Researcher: A small helical protein offers little room for a deep pocket, so a binder has to match exposed charges, backbone groups and greasy side chains across its surface. Here the target is an HTH domain protein from Bacillota, and the binder is a nanobody, numbered sequentially along its chain.

Target: MERKVLIKCRGKQSRPELAKKLGITPQMLGALERGDRTPSLALAKTIADYFGVTVDEIFFNQKRNDTCLKITESTKEVI

Starting nanobody: QVQLQESGGGLVEAGGSLRLSCLGSGLTSSIRMMGWFRQAPGKEREFVASISTILGNTNYADSVKGRFTISRDNAKNTVYLQMSSLKPEDTAVYYCAGRLSLYEYVWGQGTQVTVSS

The two are predicted to dock like this:
Amino acid sequence: MERKVLIKCRGKQSRPELAKKLGITPQMLGALERGDRTPSLALAKTIADYFGVTVDEIFFNQKRNDTCLKITESTKEVI
Amino acid sequence: QVQLQESGGGLVEAGGSLRLSCLGSGLTSSIRMMGWFRQAPGKEREFVASISTILGNTNYADSVKGRFTISRDNAKNTVYLQMSSLKPEDTAVYYCAGRLSLYEYVWGQGTQVTVSS
């Protein structure tokens, strides 16, 4: 099952660019995005913390959620 | 339960510098990422910079790279935006924002920055 939230979080960055920042190989990042591998708990937390989201939102919420926001994207609400 | 308050805005000449502060209060442990946005008159709010409260990684809009620096003081629940080499096009209301989760954000009230030529 493709992990659409993770793919959207990467956005315009290439897999090599993001993988370097996350401390993994581009091949591992690709496998995570395609759903071919399940990340370790530690890796899942690192990636979620990098983007400021929950592990469930980025890896285990398999609803068709295709938005990953930098603080600027889709933030229309003012508190 | 989380409130953000900006300070440090004002009038500054082009080429000058200014430091904005954002103080978090309430349930600040729920904030995963903090950042700055700005909105100039007649324009949409745009991203400026962000910093993870957990890992410390930063991100910047292309228009401010090399001129602005975001930093955080964990002990004070405060995030700073050091702005240098200011240009008239940096004139805007600057908002502090905190990301709680994928879709949940908290916003400050905004502080005006005006850069005169």

Modeller: All the structures and changes in binding that follow are computed predictions, not observations. Each mutant is built on the incumbent, the best design so far, and compared with it.

Researcher: What do Ser101Pro and Tyr105Ser do in the nanobody's CDR3?

Modeller: The mutant scores far below the starting design. Ser101 only grazes the target, while Tyr105 lies against target Ile71 and Thr75. The mutant has no reliable placement; losing the ring or stiffening the loop with proline could be responsible.

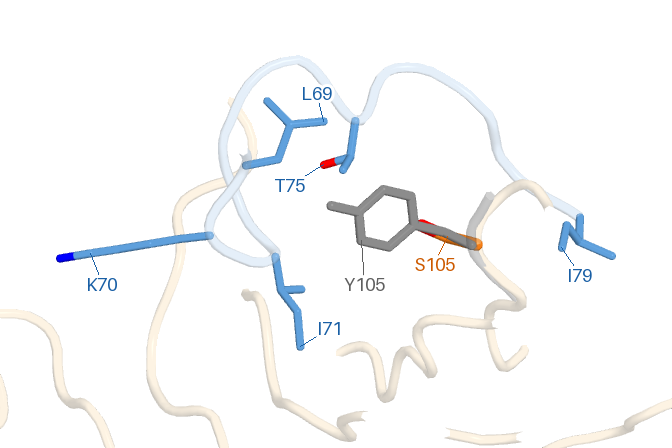
Tyr105Ser, overlaid on the earlier pose near target Ile71 and Thr75, with the old side chain gray, the new orange and the target blue. These views use one predicted model apiece and draw its polar contacts as dashes; the text counts only contacts that most of the models share.

Researcher: And Ile54Leu, Arg99Leu and Ser101Tyr?

Modeller: Far below the incumbent, with no dependable pose. Ile54 in CDR2 touches target Asp49, and Arg99 in CDR3 hydrogen-bonds to the backbone of target Phe51. Leucine's side chain cannot make that bond, a plausible cost, though tyrosine also adds bulk at 101.

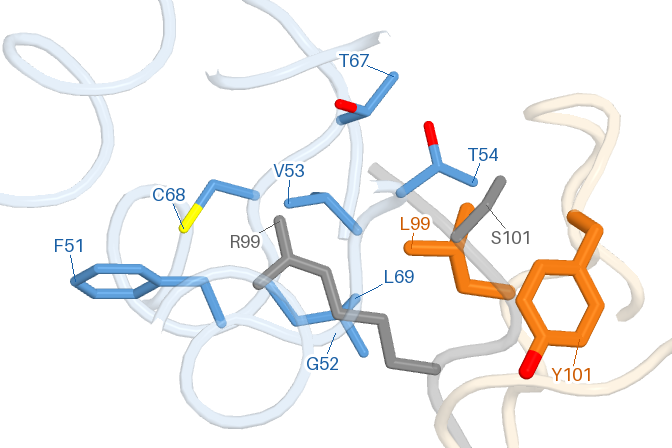
Arg99Leu and Ser101Tyr near target Phe51 and Gly52.

Researcher: How about Leu55Arg in CDR2 with Ala97Val at the base of CDR3?

Modeller: That scores below the incumbent, and its placement is uncertain. Leu55 rests against target Asp49 and Tyr50; Ala97 has no consistent contact. Arginine might pair with the aspartate, but nothing here shows it doing so.

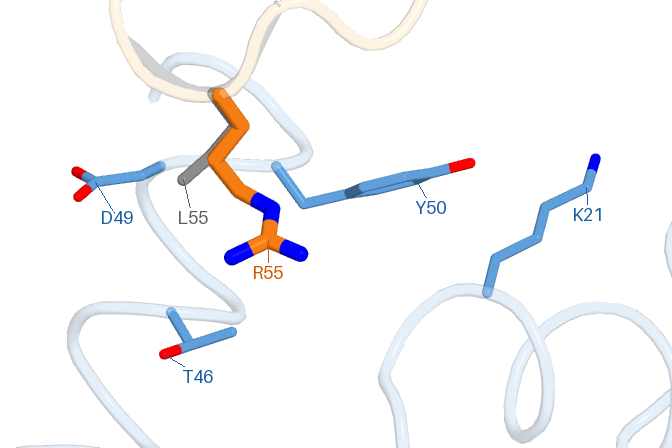
Leu55Arg beside target Asp49 and Tyr50.

Researcher: What of Ile54Arg, Leu102Trp and Tyr103Thr?

Modeller: They score far below, leaving the pose unresolved. In CDR3, Leu102 nestles among target Val5, Val53, Glu57 and Cys68, and Tyr103 hydrogen-bonds to target Asn65. Tryptophan may be too large for leucine's place, but the mutations cannot be separated.

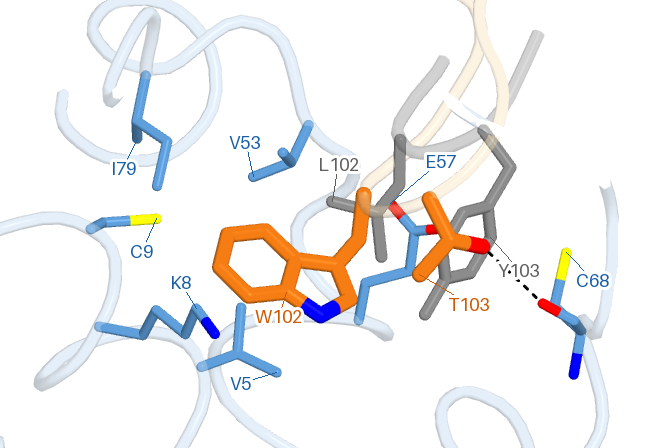
Leu102Trp and Tyr103Thr near target Val5, Val53 and Cys68.

Researcher: Suppose Ile54Arg is paired with Gly35Ile in CDR1.

Modeller: This mutant scores above the incumbent and replaces it. Arg54 keeps the contact with target Asp49 and adds a hydrogen bond through its own backbone, while Ile35 makes no steady contact. The nanobody shifts: its Ser52 now bonds to Asp49 and its Arg32 reaches target Thr54, although its Leu55 loses target Tyr50 and its Asn57 loses a bond to that residue's backbone. Better hydrogen bonding around Asp49 may explain the gain.

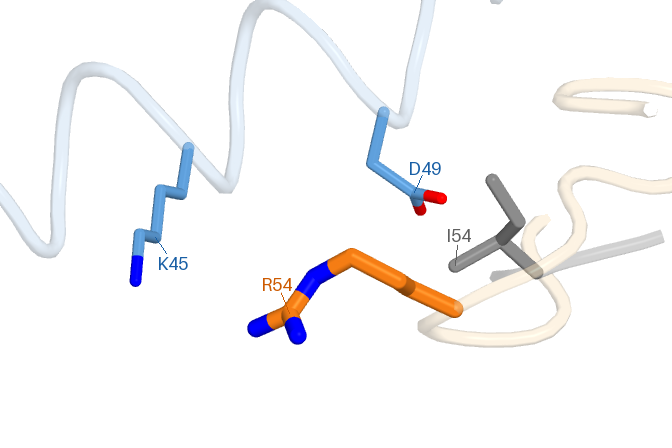
Ile54Arg beside target Lys45 and Asp49.

Researcher: From there, what about Leu55Tyr and Tyr105Arg?

Modeller: The pair scores far below, without a trustworthy pose. Leu55 now sits against target Thr46 and Asp49, its backbone bonded to the latter, whereas Tyr105 merely brushes target Ile79. A large ring at 55 may disturb that fit.

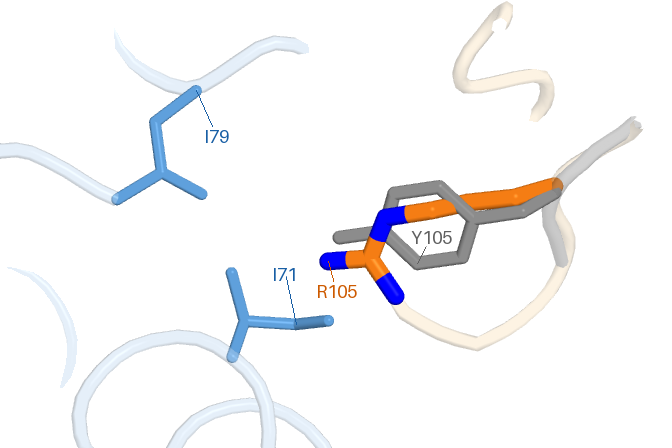
Tyr105Arg overlaid on the earlier pose near target Ile71 and Ile79.

Researcher: Take Met33Leu, Arg54Asp and Ser101Asn.

Modeller: Together they score below the incumbent. Asp54 puts a negative charge near target Asp49 in place of Arg54's backbone bond, so repulsion is a likely contributor. In CDR1, Leu33 only skims target Phe51 and Gly52, which methionine contacts well, and Asn101 stays peripheral. The shifted pose lets nanobody Asn59 bond to target Lys21 but takes nanobody Arg32 off target Thr54.

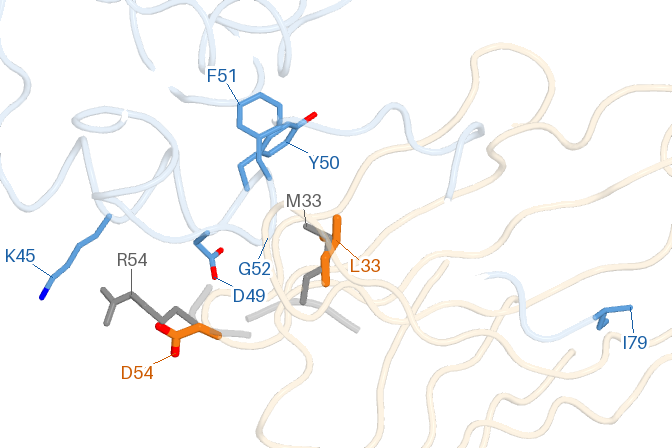
Met33Leu and Arg54Asp near target Asp49, Phe51 and Gly52.

Researcher: Where do Leu55Asn and Tyr105Phe land?

Modeller: Far below the incumbent, with no settled placement. Position 105 loses only a hydroxyl at the fringe of the interface. I would sooner suspect the polar asparagine, which replaces leucine's nonpolar surface against target Thr46.

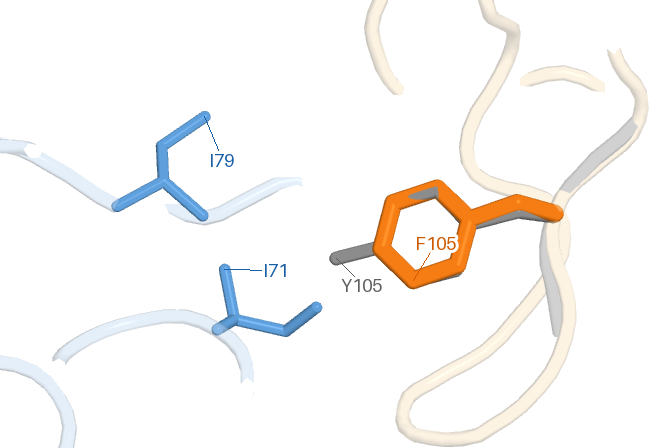
Tyr105Phe overlaid on the earlier pose near target Ile71 and Ile79.

Researcher: And Ser52Pro with Leu55Met, both in CDR2?

Modeller: The result scores far below. Proline has no hydroxyl to maintain Ser52's bond to target Asp49, and both new residues only graze Asp49 and target Tyr50. As the pose moves, the backbone bonds from nanobody positions 54 and 55 also go, suggesting that these CDR2 contacts depend on one another.

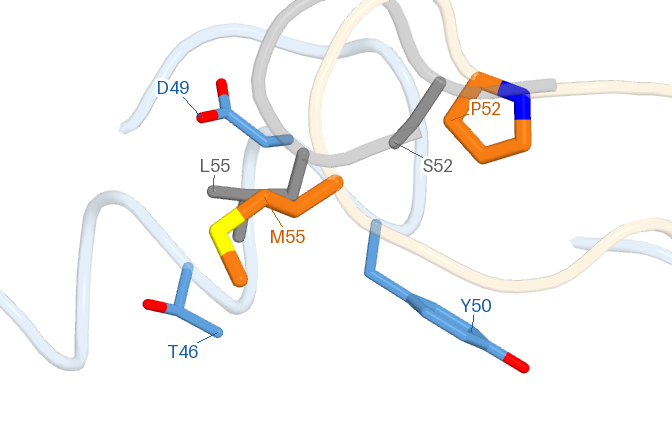
Leu55Met and Ser52Pro near target Thr46, Asp49 and Tyr50.

Researcher: What happens with Ser50Met, Arg54Thr and Leu55Ile?

Modeller: They score below the incumbent. Met50 gains a faint touch on target Tyr50, Ile55 lies against that residue and Asp49, and nanobody Asn57 regains its bond to Tyr50's backbone. But the shifted loop loses the bonds from positions 52, 54 and 55 to Asp49, apparently a poor trade.

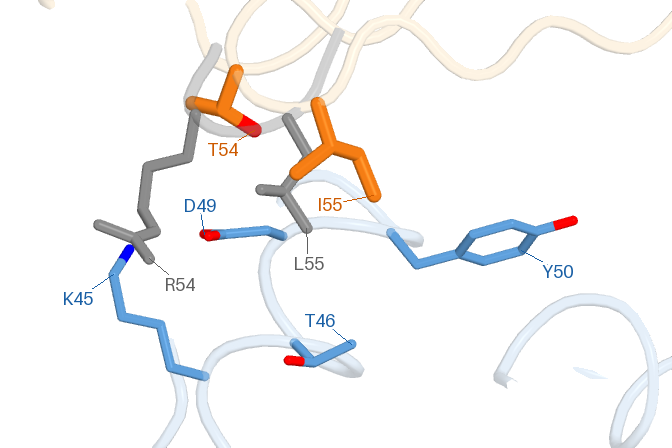
Leu55Ile and Arg54Thr near target Asp49 and Tyr50.

Researcher: How do Arg32Ile and Arg99Lys fare?

Modeller: The mutant scores far below and cannot be placed with confidence. Arg32 in CDR1 runs along target Gly52, Val53 and Thr54, while Arg99 bonds to the backbone of target Phe51. Isoleucine is shorter, and lysine keeps the charge without arginine's flat array of hydrogen-bond donors; either could matter.

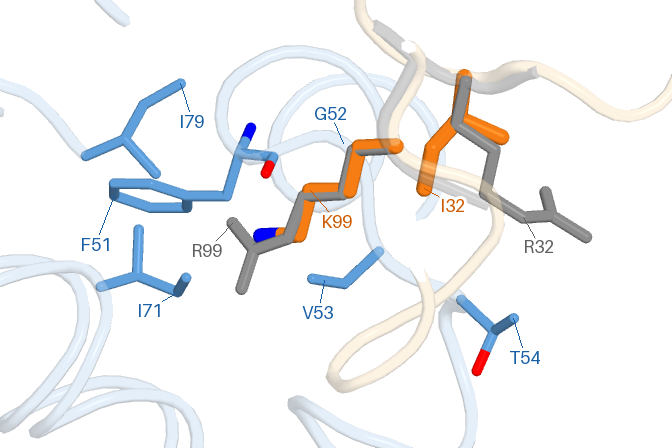
Arg32Ile and Arg99Lys overlaid on the earlier pose near target Phe51 through Thr54.

Researcher: What about Arg99Phe and Leu102Phe?

Modeller: Far below the incumbent, with no credible pose. Phenylalanine cannot supply Arg99's side-chain hydrogen bond, and a rigid ring may not fit where Leu102 meets target Val5 and Val53.

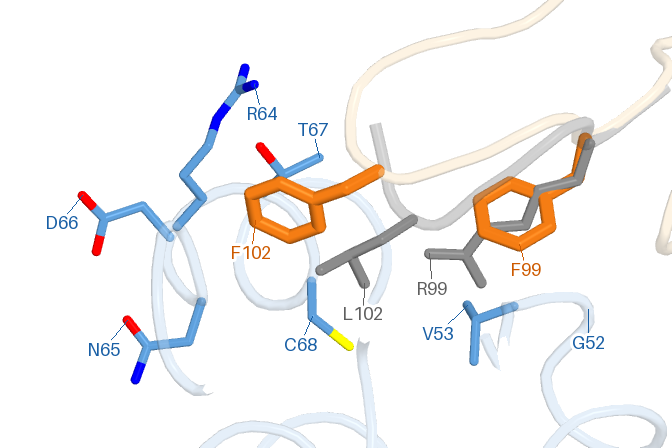
Leu102Phe and Arg99Phe overlaid on the earlier pose near target Gly52, Val53 and Cys68.

Researcher: Consider Thr53Ala in CDR2 with Tyr103Leu.

Modeller: These score above the incumbent, and both are kept. Tyr103 has no steady contact in the incumbent's pose, whereas leucine settles against target Cys68 and Ile71, suitably nonpolar partners. Nanobody position 53 just brushes target Asp49 either way. Leucine is the more visible explanation, but alanine may contribute.

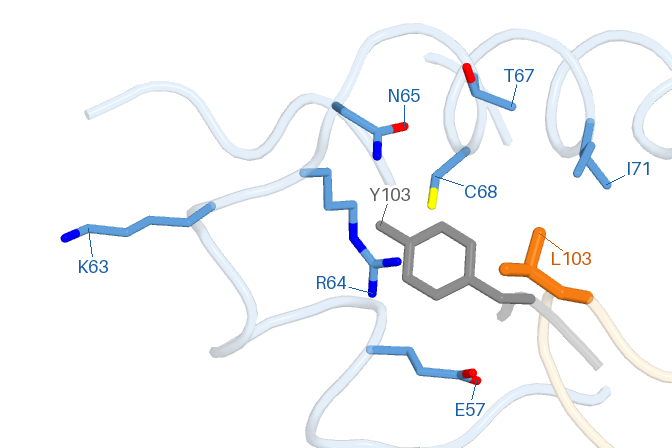
Tyr103Leu near target Cys68 and Ile71.

Researcher: Then Ser52Thr, Leu55Asn and Leu103Tyr?

Modeller: That combination scores far below, and the pose becomes uncertain. It removes the leucines facing target Thr46 and Cys68. Threonine retains a hydroxyl, but its extra methyl might crowd the bond to target Asp49.

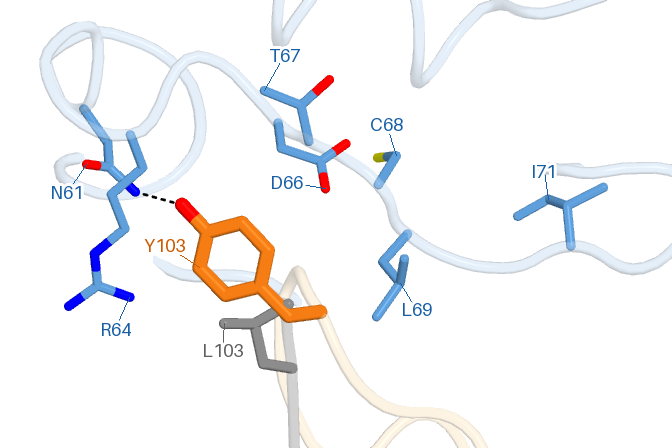
Leu103Tyr near target Cys68, Leu69 and Ile71.

Researcher: And Ile35Phe with Leu55Arg?

Modeller: They score far below, with no firm placement. In this incumbent Ile35 touches target Val78, where a ring may be too bulky. Arginine at 55 again accompanies a loss, despite target Asp49 nearby.

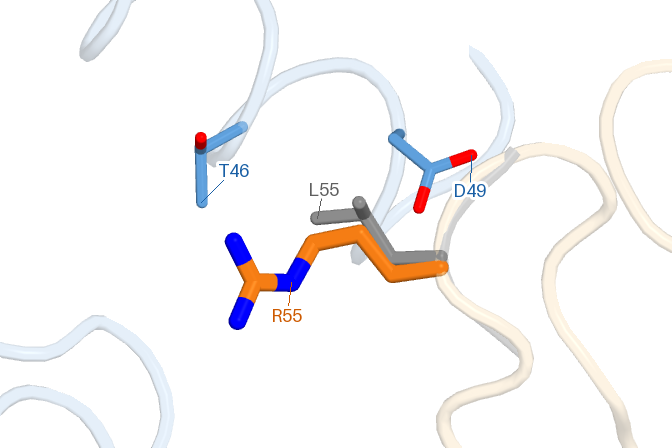
Leu55Arg overlaid on the earlier pose beside target Thr46 and Asp49.

Researcher: What comes of Arg32Asn and Leu103Met?

Modeller: A score far below the incumbent's, and no reliable pose. Asparagine probably lacks the reach to cover target Gly52 through Thr54, and flexible methionine may fit target Cys68 and Ile71 less snugly than leucine.

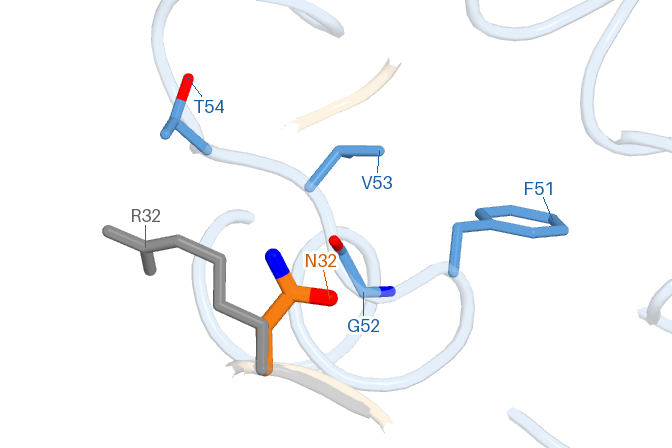
Arg32Asn overlaid on the earlier pose near target Gly52, Val53 and Thr54.

Researcher: How about Arg54Gly, Asn57Phe and Tyr105Phe?

Modeller: This mutant scores above the incumbent and takes over. In CDR2, Asn57 touches target Tyr50, but phenylalanine spreads across Thr46, Asp49 and Tyr50 on that helix. Gly54 gives up arginine's contacts with target Lys45 yet keeps the backbone bond to Asp49, so that bond needs no positive side chain. Phe105 remains marginal. With the pose shifting, nanobody Leu55 loses its packing against Asp49, and framework Phe37 leaves target Val78. The broader coverage by Phe57 plausibly helps, though it is not isolated.

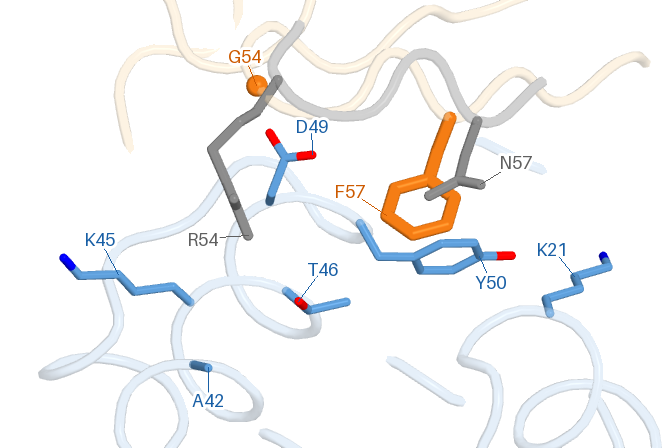
Asn57Phe and Arg54Gly near target Lys45, Thr46, Asp49 and Tyr50.

Researcher: What do Arg32Ile and Arg99Ser give?

Modeller: The mutant scores far below and has no convincing pose. Arg99 now bonds to the backbones of target Phe51 and Leu69, a span serine is unlikely to bridge. Arg32's long contact with the target loop is at risk too.

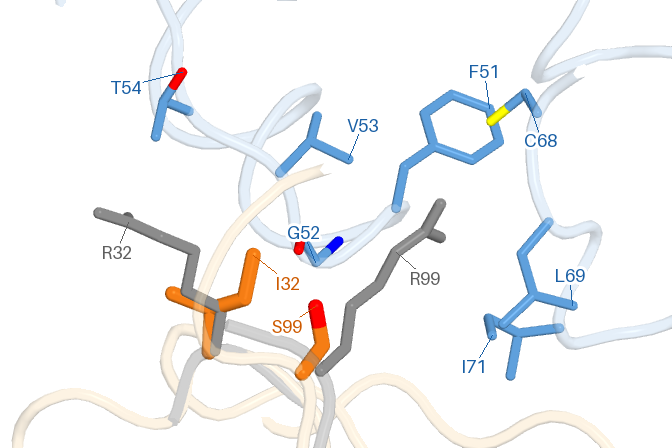
Arg32Ile and Arg99Ser overlaid on the earlier pose near target Phe51, Gly52 and Leu69.

Researcher: And Arg32Tyr, Phe57Asn and Leu102Phe?

Modeller: These score far below the incumbent, with the placement unresolved. They remove the ring covering target Tyr50 and put rings where arginine and leucine meet target Val53. Asn57 is present in earlier, well-placed designs, so its return alone seems unlikely to explain the lost pose.

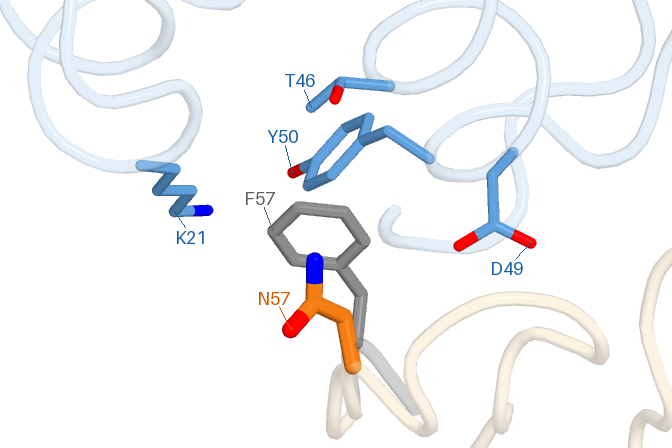
Phe57Asn overlaid on the earlier pose near target Thr46, Asp49 and Tyr50.

Researcher: Which design is best overall?

Modeller: The one carrying Gly35Ile, Thr53Ala, Ile54Gly, Asn57Phe, Tyr103Leu and Tyr105Phe. It scores far above the start, with a confidently predicted interface.

Final nanobody: QVQLQESGGGLVEAGGSLRLSCLGSGLTSSIRMMIWFRQAPGKEREFVASISAGLGFTNYADSVKGRFTISRDNAKNTVYLQMSSLKPEDTAVYYCAGRLSLLEFVWGQGTQVTVSS

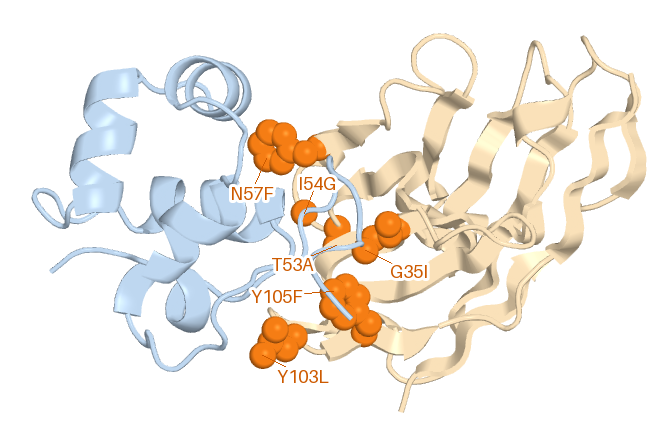
The final complex, with the target pale blue, the nanobody pale orange and side chains that differ from the start as orange spheres.

Researcher: So what does this target want from a binder?

Modeller: The predictions favor hydrogen bonds to target Asp49 from a small hydroxyl at nanobody position 52 and from the backbone at 54 and 55. Beside them, Leu55 meets target Thr46, an aromatic ring at 57 covers the helix, and Asn59 bonds to target Tyr50.

They also favor long side chains where that helix turns into a loop: nanobody Arg32 and Met33 against the stretch around target Gly52, and Arg99 bonding to the target backbone. Leucine at 102 suits the patch around target Val5 and Val53. Nonpolar Ile35, Phe37, Phe47 and Trp107 on the nanobody meet the target's tail between Ile71 and Ile79. Leucine at 103 accompanies a gain, although its contacts are not evident in the final pose.

The predictions argue against a negative charge near target Asp49, proline at nanobody position 52, rings at 102, and replacing Arg32, Leu55 or Arg99. Every mutant combines mutations, so each of these preferences remains an inference.